How can a small helical binder cover exposed hydrophobic side chains while also satisfying the polar groups and lysines around them? That is the problem posed by this site on a DUF493 domain-containing protein from Bacteroidota.

Target sequence: MKQDFEGLRKKLYKISFPDLYLFKFIVKSDVKKIAQIEALFNSDNAQIRLTESSKGTFVSISVKEIMLSSDEIINIYIQSSKIEGVIAL

Starting binder: SLEKELKEAIKKGKSLEELLFFILEVAIEQSGGKDFDKIVKKYMKILKKAGYNLEAIEAAFLQ

Predicted starting complex, target first:
């Protein structure tokens, strides 16, 4: 199934930038996977929060960062899609 | 049933994150590692029918 970000892009056209955008990802609890997601963001400006699933098998990564354009947001989703086993909310 | 539990969680107003954690934990437990993606896809369809927006998830996860 091909990735299609046009629906997301349409929703982003309604946003006035800069915008404090909330990203959420779920990955298997793996330090390497978590680090790969965190590396997509500017550590100085990103607010990152980790939450574990009930059995600790999965972790949710919540990132709040000020985004300057819809293209910046789309690029984050594109980059995260290259990381195996990452679910973007 | 697991579908019934998922629908009850939706009724209680659980967040998409909480619902996905439930689905993923169930899927890993049920799959034994073989049908994980199939099980996740099945339950994700229930969320979509319940009105959750899964566009980004479908693009990144369900190929």
């Amino acid at each position: 199934m091909k990735q299609d970000f046009e629906g997301l892009r349409k929703k982003l056209y309604k946003i006035s930038f800069p915008d404090l955008y909330l990203f959420k990802f779920i990955v298997k609890s793996d330090v390497k996977k978590i680090a790969q997601i965190e590396a997509l963001f500017n550590s100085d400006n990103a607010q990152i929060r980790l939450t574990e699933s009930s059995k600790g098998t999965f972790v949710s990564i919540s990132v709040k960062e000020i985004m300057l354009s819809s293209d910046e947001i789309i690029n984050i989703y594109i980059q995260s899609s290259k990381i195996e086993g990452v679910i973007a909310l | 049933s697991l579908e019934k539990e998922l629908k009850e969680a939706i009724k209680k107003g659980k967040s998409l994150e909480e619902l996905l954690f439930f689905i993923l934990e169930v899927a890993i437990e049920q799959s034994g590692g073989k049908d994980f993606d199939k099980i996740v896809k099945k339950y994700m369809k229930i969320l979509k029918k319940a009105g959750y927006n899964l566009e980004a998830i479908e693009a990144a996860f369900l190929q």

Binder helix 2 lies across target strands bearing Ile26 and Phe58, while helix 4 meets the target's tail, Ile87 to Leu89. Each trial makes substitutions in the best binder so far, the incumbent, and is compared with it. All structures, and every gain, loss or tie, are computational estimates rather than measurements.

Trial 1. What does L20M/I57A, in helices 2 and 4, do to the starting binder?

Result: The calculation favors it, and it becomes the incumbent. Met20 trades target Ile26 for Ile87 and keeps Leu89. Ala57 gives up packing on Ile87 and Leu89 but retains the backbone hydrogen bond to target Ala88. Binder Leu16 and Ala56 gain contacts with the tail, so the smaller side chain may let its neighbors settle closer.

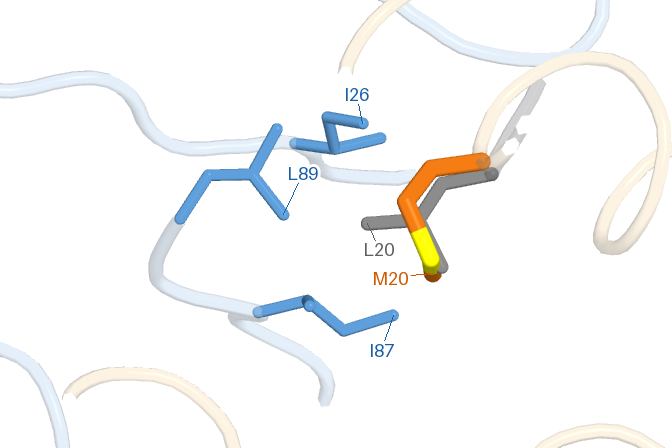
L20M beside target Ile26, Ile87 and Leu89, with the old side chain gray, the new one orange and the target blue, as in all close-ups. In every panel, a dashed line is a polar contact in that particular model; some don't hold up in repeat predictions, and the text doesn't count them.

Trial 2. How does E25S/F36E, in helices 2 and 3, fare?

Result: It is disfavored, and the incumbent stays. The binder adopts a different pose. Glu25 had hydrogen-bonded to target Ser53 and Thr57, whereas Ser25 bonds to Ser60. Position 36 leaves target Phe58 for Ser53 and Ser54. Losing a polar anchor and an aromatic contact together may explain the shift.

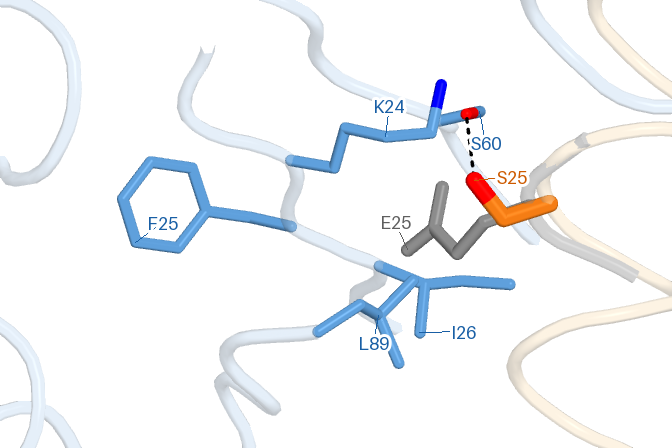
E25S near target Lys24, Ile26 and Ser60, with the old binder overlaid on the new pose.

Trial 3. What comes of A56L/A60S, both in helix 4?

Result: This pair is favored and carried forward. Leu56 keeps alanine's contacts with target Tyr77 and Ala88 and adds Phe5 and Leu89. Where Ala60 only grazed the target, Ser60 rests against the tail and hydrogen-bonds to the Ala88 backbone. Either fuller packing or the new bond could account for the gain.

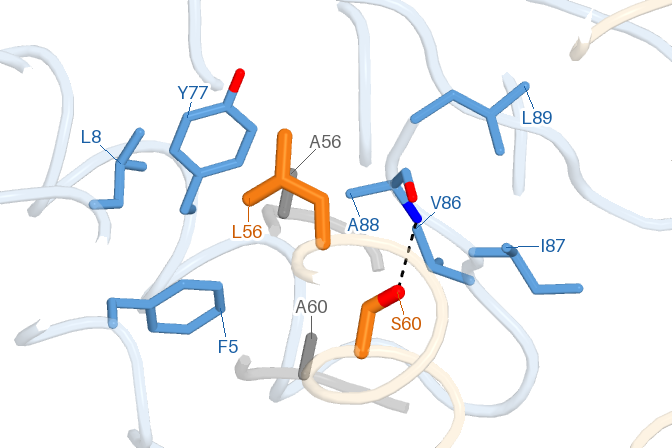
A56L/A60S among target Phe5, Tyr77, Ile87, Ala88 and Leu89.

Trial 4. What happens with L24V/E55K, in helices 2 and 4?

Result: The calculation disfavors it. Leu24 spanned target Ile26, Phe58 and Ile87, but the shorter valine reaches only Phe58. Reversing the charge at 55 removes the salt bridge to target Lys11. Both losses plausibly matter, and neither substitution is kept.

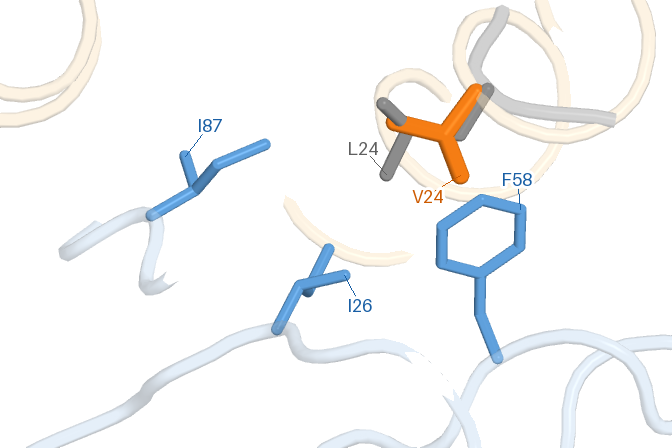
L24V with target Ile26, Phe58 and Ile87.

Trial 5. How does F21M/I28D, both in helix 2, compare?

Result: It is about level, so the incumbent stands. Met21 covers most of the strand surface that phenylalanine did, losing only target Thr51. Asp28 turns a marginal position into a salt bridge with target Lys28 and a contact with Phe58. The effects may be small or may cancel.

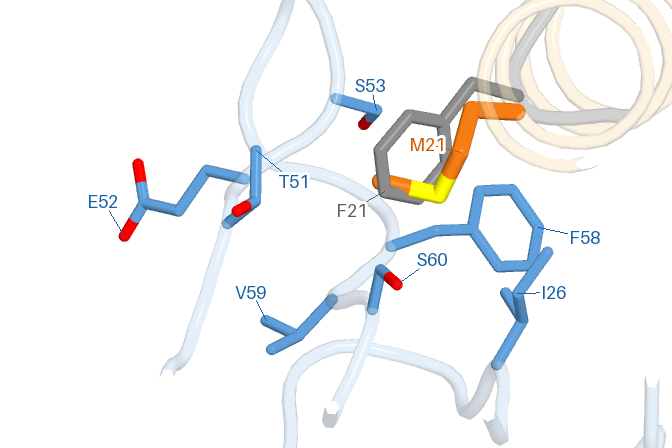
F21M against target Ile26, Thr51, Phe58 and Ser60.

Trial 6. What follows from E17D/L24E in helix 2?

Result: It is strongly disfavored and discarded. No reliable binding arrangement emerges. Glu17 had paired with target Lys24 and hydrogen-bonded to Ser60, and aspartate may be too short for that. Glu24 would put a charge among target Ile26, Phe58 and Ile87, where shedding water is probably costly.

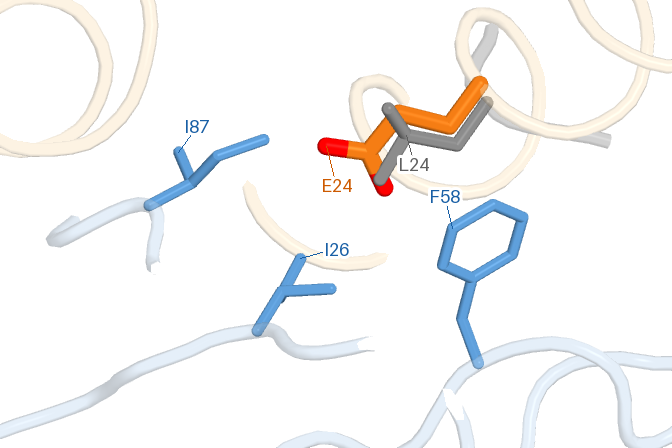
L24E overlaid on the earlier pose, by target Ile26, Phe58 and Ile87.

Trial 7. Where does F21Y/L56Q, in helices 2 and 4, land?

Result: The calculation disfavors it heavily, leaving the incumbent in place. Tyr21 gains hydrogen bonds to the backbone of target Thr51 and Ser60 but packs against less of the strands. Gln56 loses target Phe5 and brings an amide into largely hydrophobic surroundings. The new bonds may not repay the burial of polar groups.

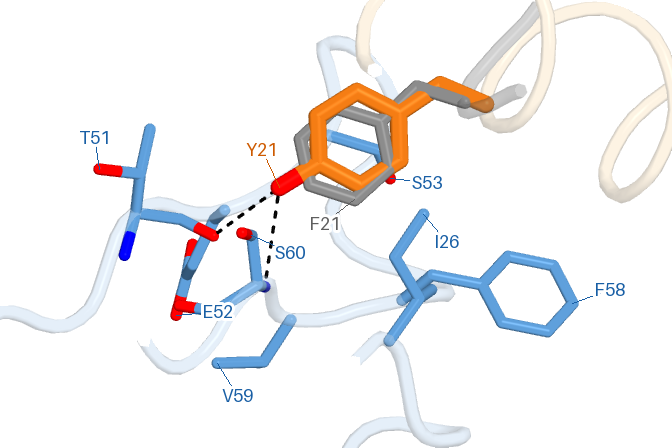
F21Y with target Ile26, Thr51, Phe58 and Ser60.

Trial 8. What does F21L/E25D/A59M, across helices 2 and 4, bring?

Result: The set is favored and takes over as incumbent. Leu21 covers less than phenylalanine but holds target Ile26, Ser53, Phe58 and Ser60. Asp25 releases target Thr57 and Phe58, hydrogen-bonding to Ser53 and the backbone of Ser54 and Lys55, a loop that may suit a short carboxylate. Unlike the barely engaged alanine, Met59 packs on target Asp4 and Phe5, with a backbone hydrogen bond to Gln3, although binder Leu56 loses Phe5. Credit cannot be divided among the three.

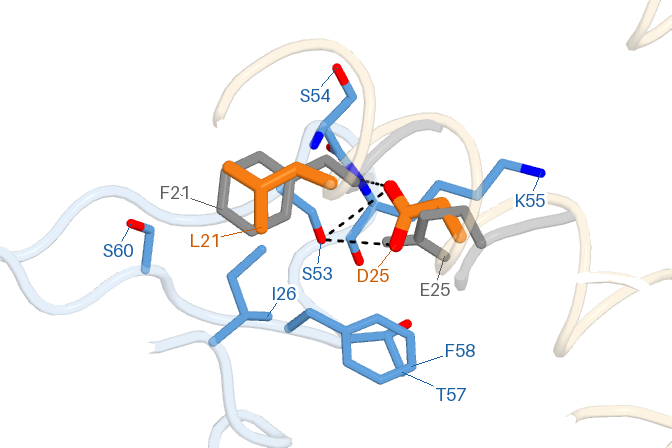
F21L/E25D near target Ile26, Ser53, Ser54, Lys55 and Phe58.

Trial 9. How does I39T/F61L/L62N, in helix 3, helix 4 and the binder's end, turn out?

Result: The calculation is essentially indifferent, and none is kept. Position 39 has no lasting target contact either way, and position 62 loses only a glancing touch. Leu61 meets target Ile87 as phenylalanine did, suggesting that a ring is unnecessary there.

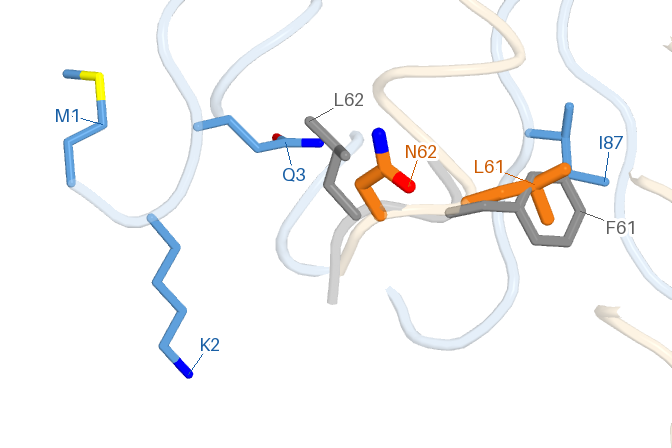
F61L/L62N with target Met1, Lys2, Gln3 and Ile87.

Trial 10. What is the effect of S60L/L62I, at and just beyond the end of helix 4?

Result: This pair is disfavored and dropped. Leu60 touches target Ser81 and Ala88, but loses Ile87 and cannot make serine's hydrogen bond to the Ala88 backbone. Ile62 makes firmer contact with target Gln3. The added packing seems a poor exchange for that bond.

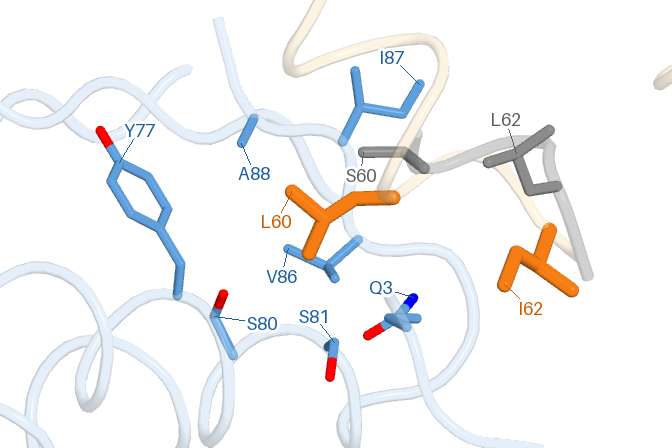
S60L/L62I near target Gln3, Ser81, Ile87 and Ala88.

Trial 11. What becomes of L21P/D25R/L56V, in helices 2 and 4?

Result: Strongly disfavored, it is set aside. The model finds no dependable pose, so explanations rest on general chemistry. Proline at 21 can disrupt the helix, arginine at 25 would bring positive charge toward target Lys55, and valine at 56 has less reach toward Tyr77 and Leu89.

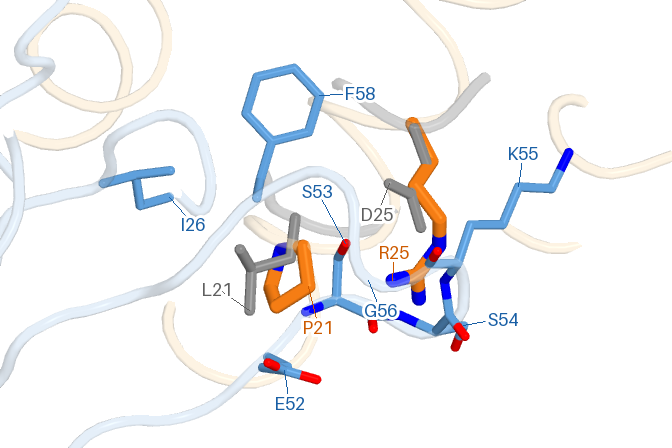
L21P/D25R overlaid on the earlier pose, near target Ile26, Ser53, Lys55 and Phe58.

Trial 12. How does L2K/I28A/F61L, in helices 1, 2 and 4, perform?

Result: The calculation favors it, making it the incumbent. Position 2 remains off the interface, Ala28 touches target Phe58 as isoleucine did, and Leu61 keeps target Ile87. These unchanged contacts do not explain the gain. F61L also appears in the neutral trial 9, but with different companions, so its own effect is unresolved.

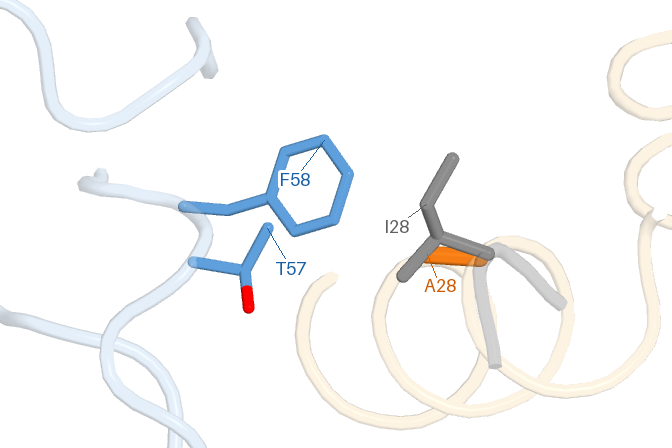
I28A beside target Thr57 and Phe58.

Trial 13. What does D25Y/N53Q, in helix 2 and a loop, do?

Result: It is disfavored by a wide margin and is not retained. Tyr25 still touches target Lys55 but loses aspartate's hydrogen bonds to the loop. Binder Glu29 also loses its salt bridge to Lys55, and Ala28 leaves target Phe58. Position 53 only brushes target Lys11 before and after, making the bulky ring the likelier cause.

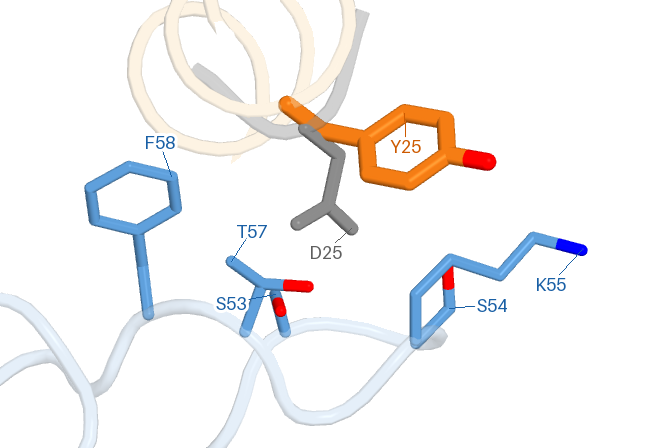
D25Y with target Ser53, Ser54, Lys55 and Phe58.

Trial 14. How does the calculation treat M20I/Q63Y, in helix 2 and at the binder's last residue?

Result: It strongly disfavors the pair, and the incumbent holds. Ile20 keeps methionine's contact with target Leu89 and adds Ile26, while Tyr63 loses a faint touch on the target's N-terminus. The contacts offer no clear reason for so large a drop.

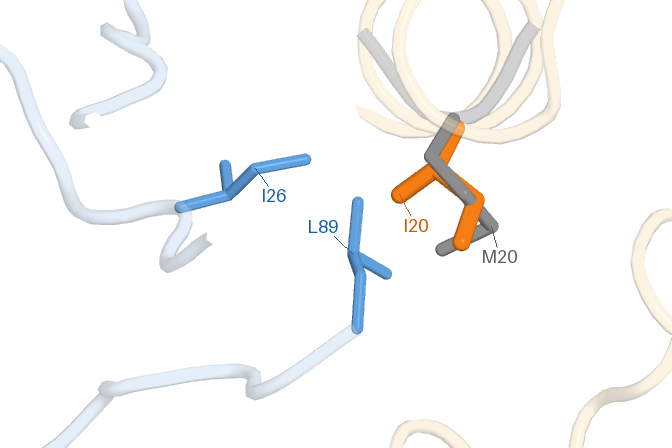
M20I beside target Ile26 and Leu89.

Trial 15. What happens under D25S/L56W, in helices 2 and 4?

Result: This variant is heavily disfavored and goes no further. Ser25 scarcely reaches the target and loses the loop hydrogen bonds. Trp56 gains target Phe5 and Leu8 but gives up Leu89, and binder Met59 loses its backbone bond to target Gln3. The weakened anchor, crowding by tryptophan, or both may be responsible.

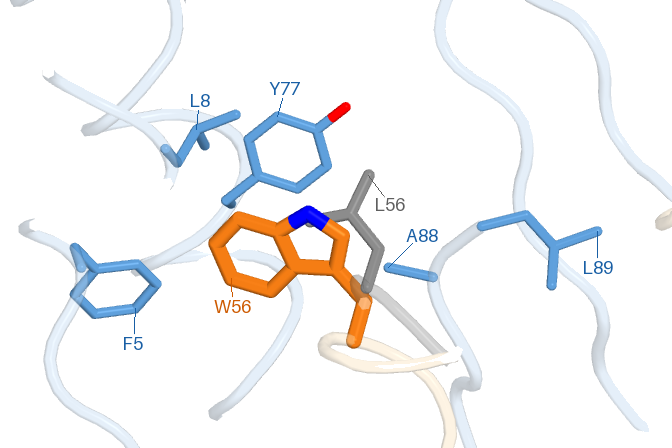
L56W among target Phe5, Leu8, Tyr77, Ala88 and Leu89.

Trial 16. How does E17Y/D25Q/Q63N, in helix 2 and at the binder's last residue, fare?

Result: The calculation disfavors it sharply, so the incumbent remains. Tyr17 merely packs on target Lys24, without the salt bridge or the bond to Ser60. Gln25 hydrogen-bonds to target Ser53 and Thr57 but no longer to the Ser54 and Lys55 backbone. Position 63 stays peripheral. Removing acids that face target lysines is a plausible cost.

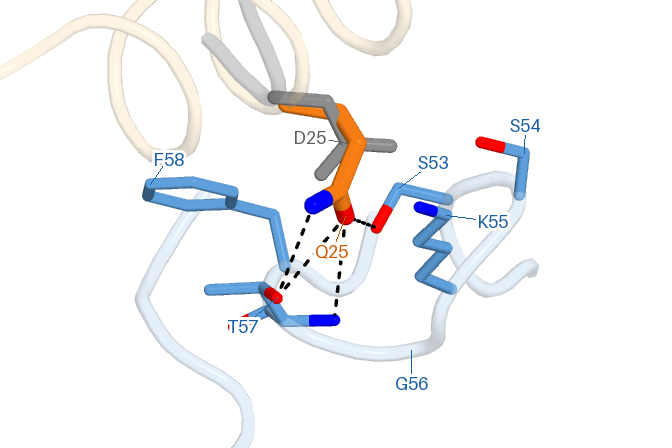
D25Q near target Ser53, Ser54, Lys55 and Thr57.

The best design overall comes from trial 12 and carries L2K/L20M/F21L/E25D/I28A/A56L/I57A/A59M/A60S/F61L. The calculation strongly favors it over the start and predicts its interface with confidence.

Final binder: SKEKELKEAIKKGKSLEELMLFILDVAAEQSGGKDFDKIVKKYMKILKKAGYNLELAEMSLLQ

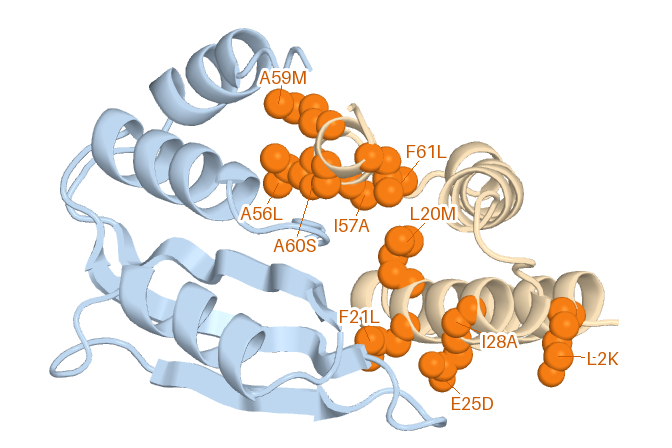
The whole final complex, with the target pale blue, the binder pale orange and side chains that differ from the start as orange spheres.

What does this target want from a binder? Since no substitution is tested alone, the answer rests on patterns. The predictions favor a hydrophobic center, with binder Leu21 and Leu24 on target Ile26 and Phe58, Met20 on Leu89, and Leu61 on Ile87. Along helix 4 they favor Leu56 against target Tyr77 and the tail, a small Ala57 and a hydrogen-bonding Ser60 at Ala88, and Met59 on Phe5. At the rim they favor acids, with binder Glu17, Glu29 and Glu55 pairing with target Lys24, Lys55 and Lys11, and Asp25 gripping the Ser53 to Lys55 loop.

The predictions disfavor variants that shorten or charge binder Leu24, put tyrosine or proline at 21, or replace the acid at 17 or 25 with a neutral or basic residue. The same goes for those with aspartate at 17, isoleucine at 20, lysine at 55, leucine at 60, or glutamine, valine or tryptophan at 56.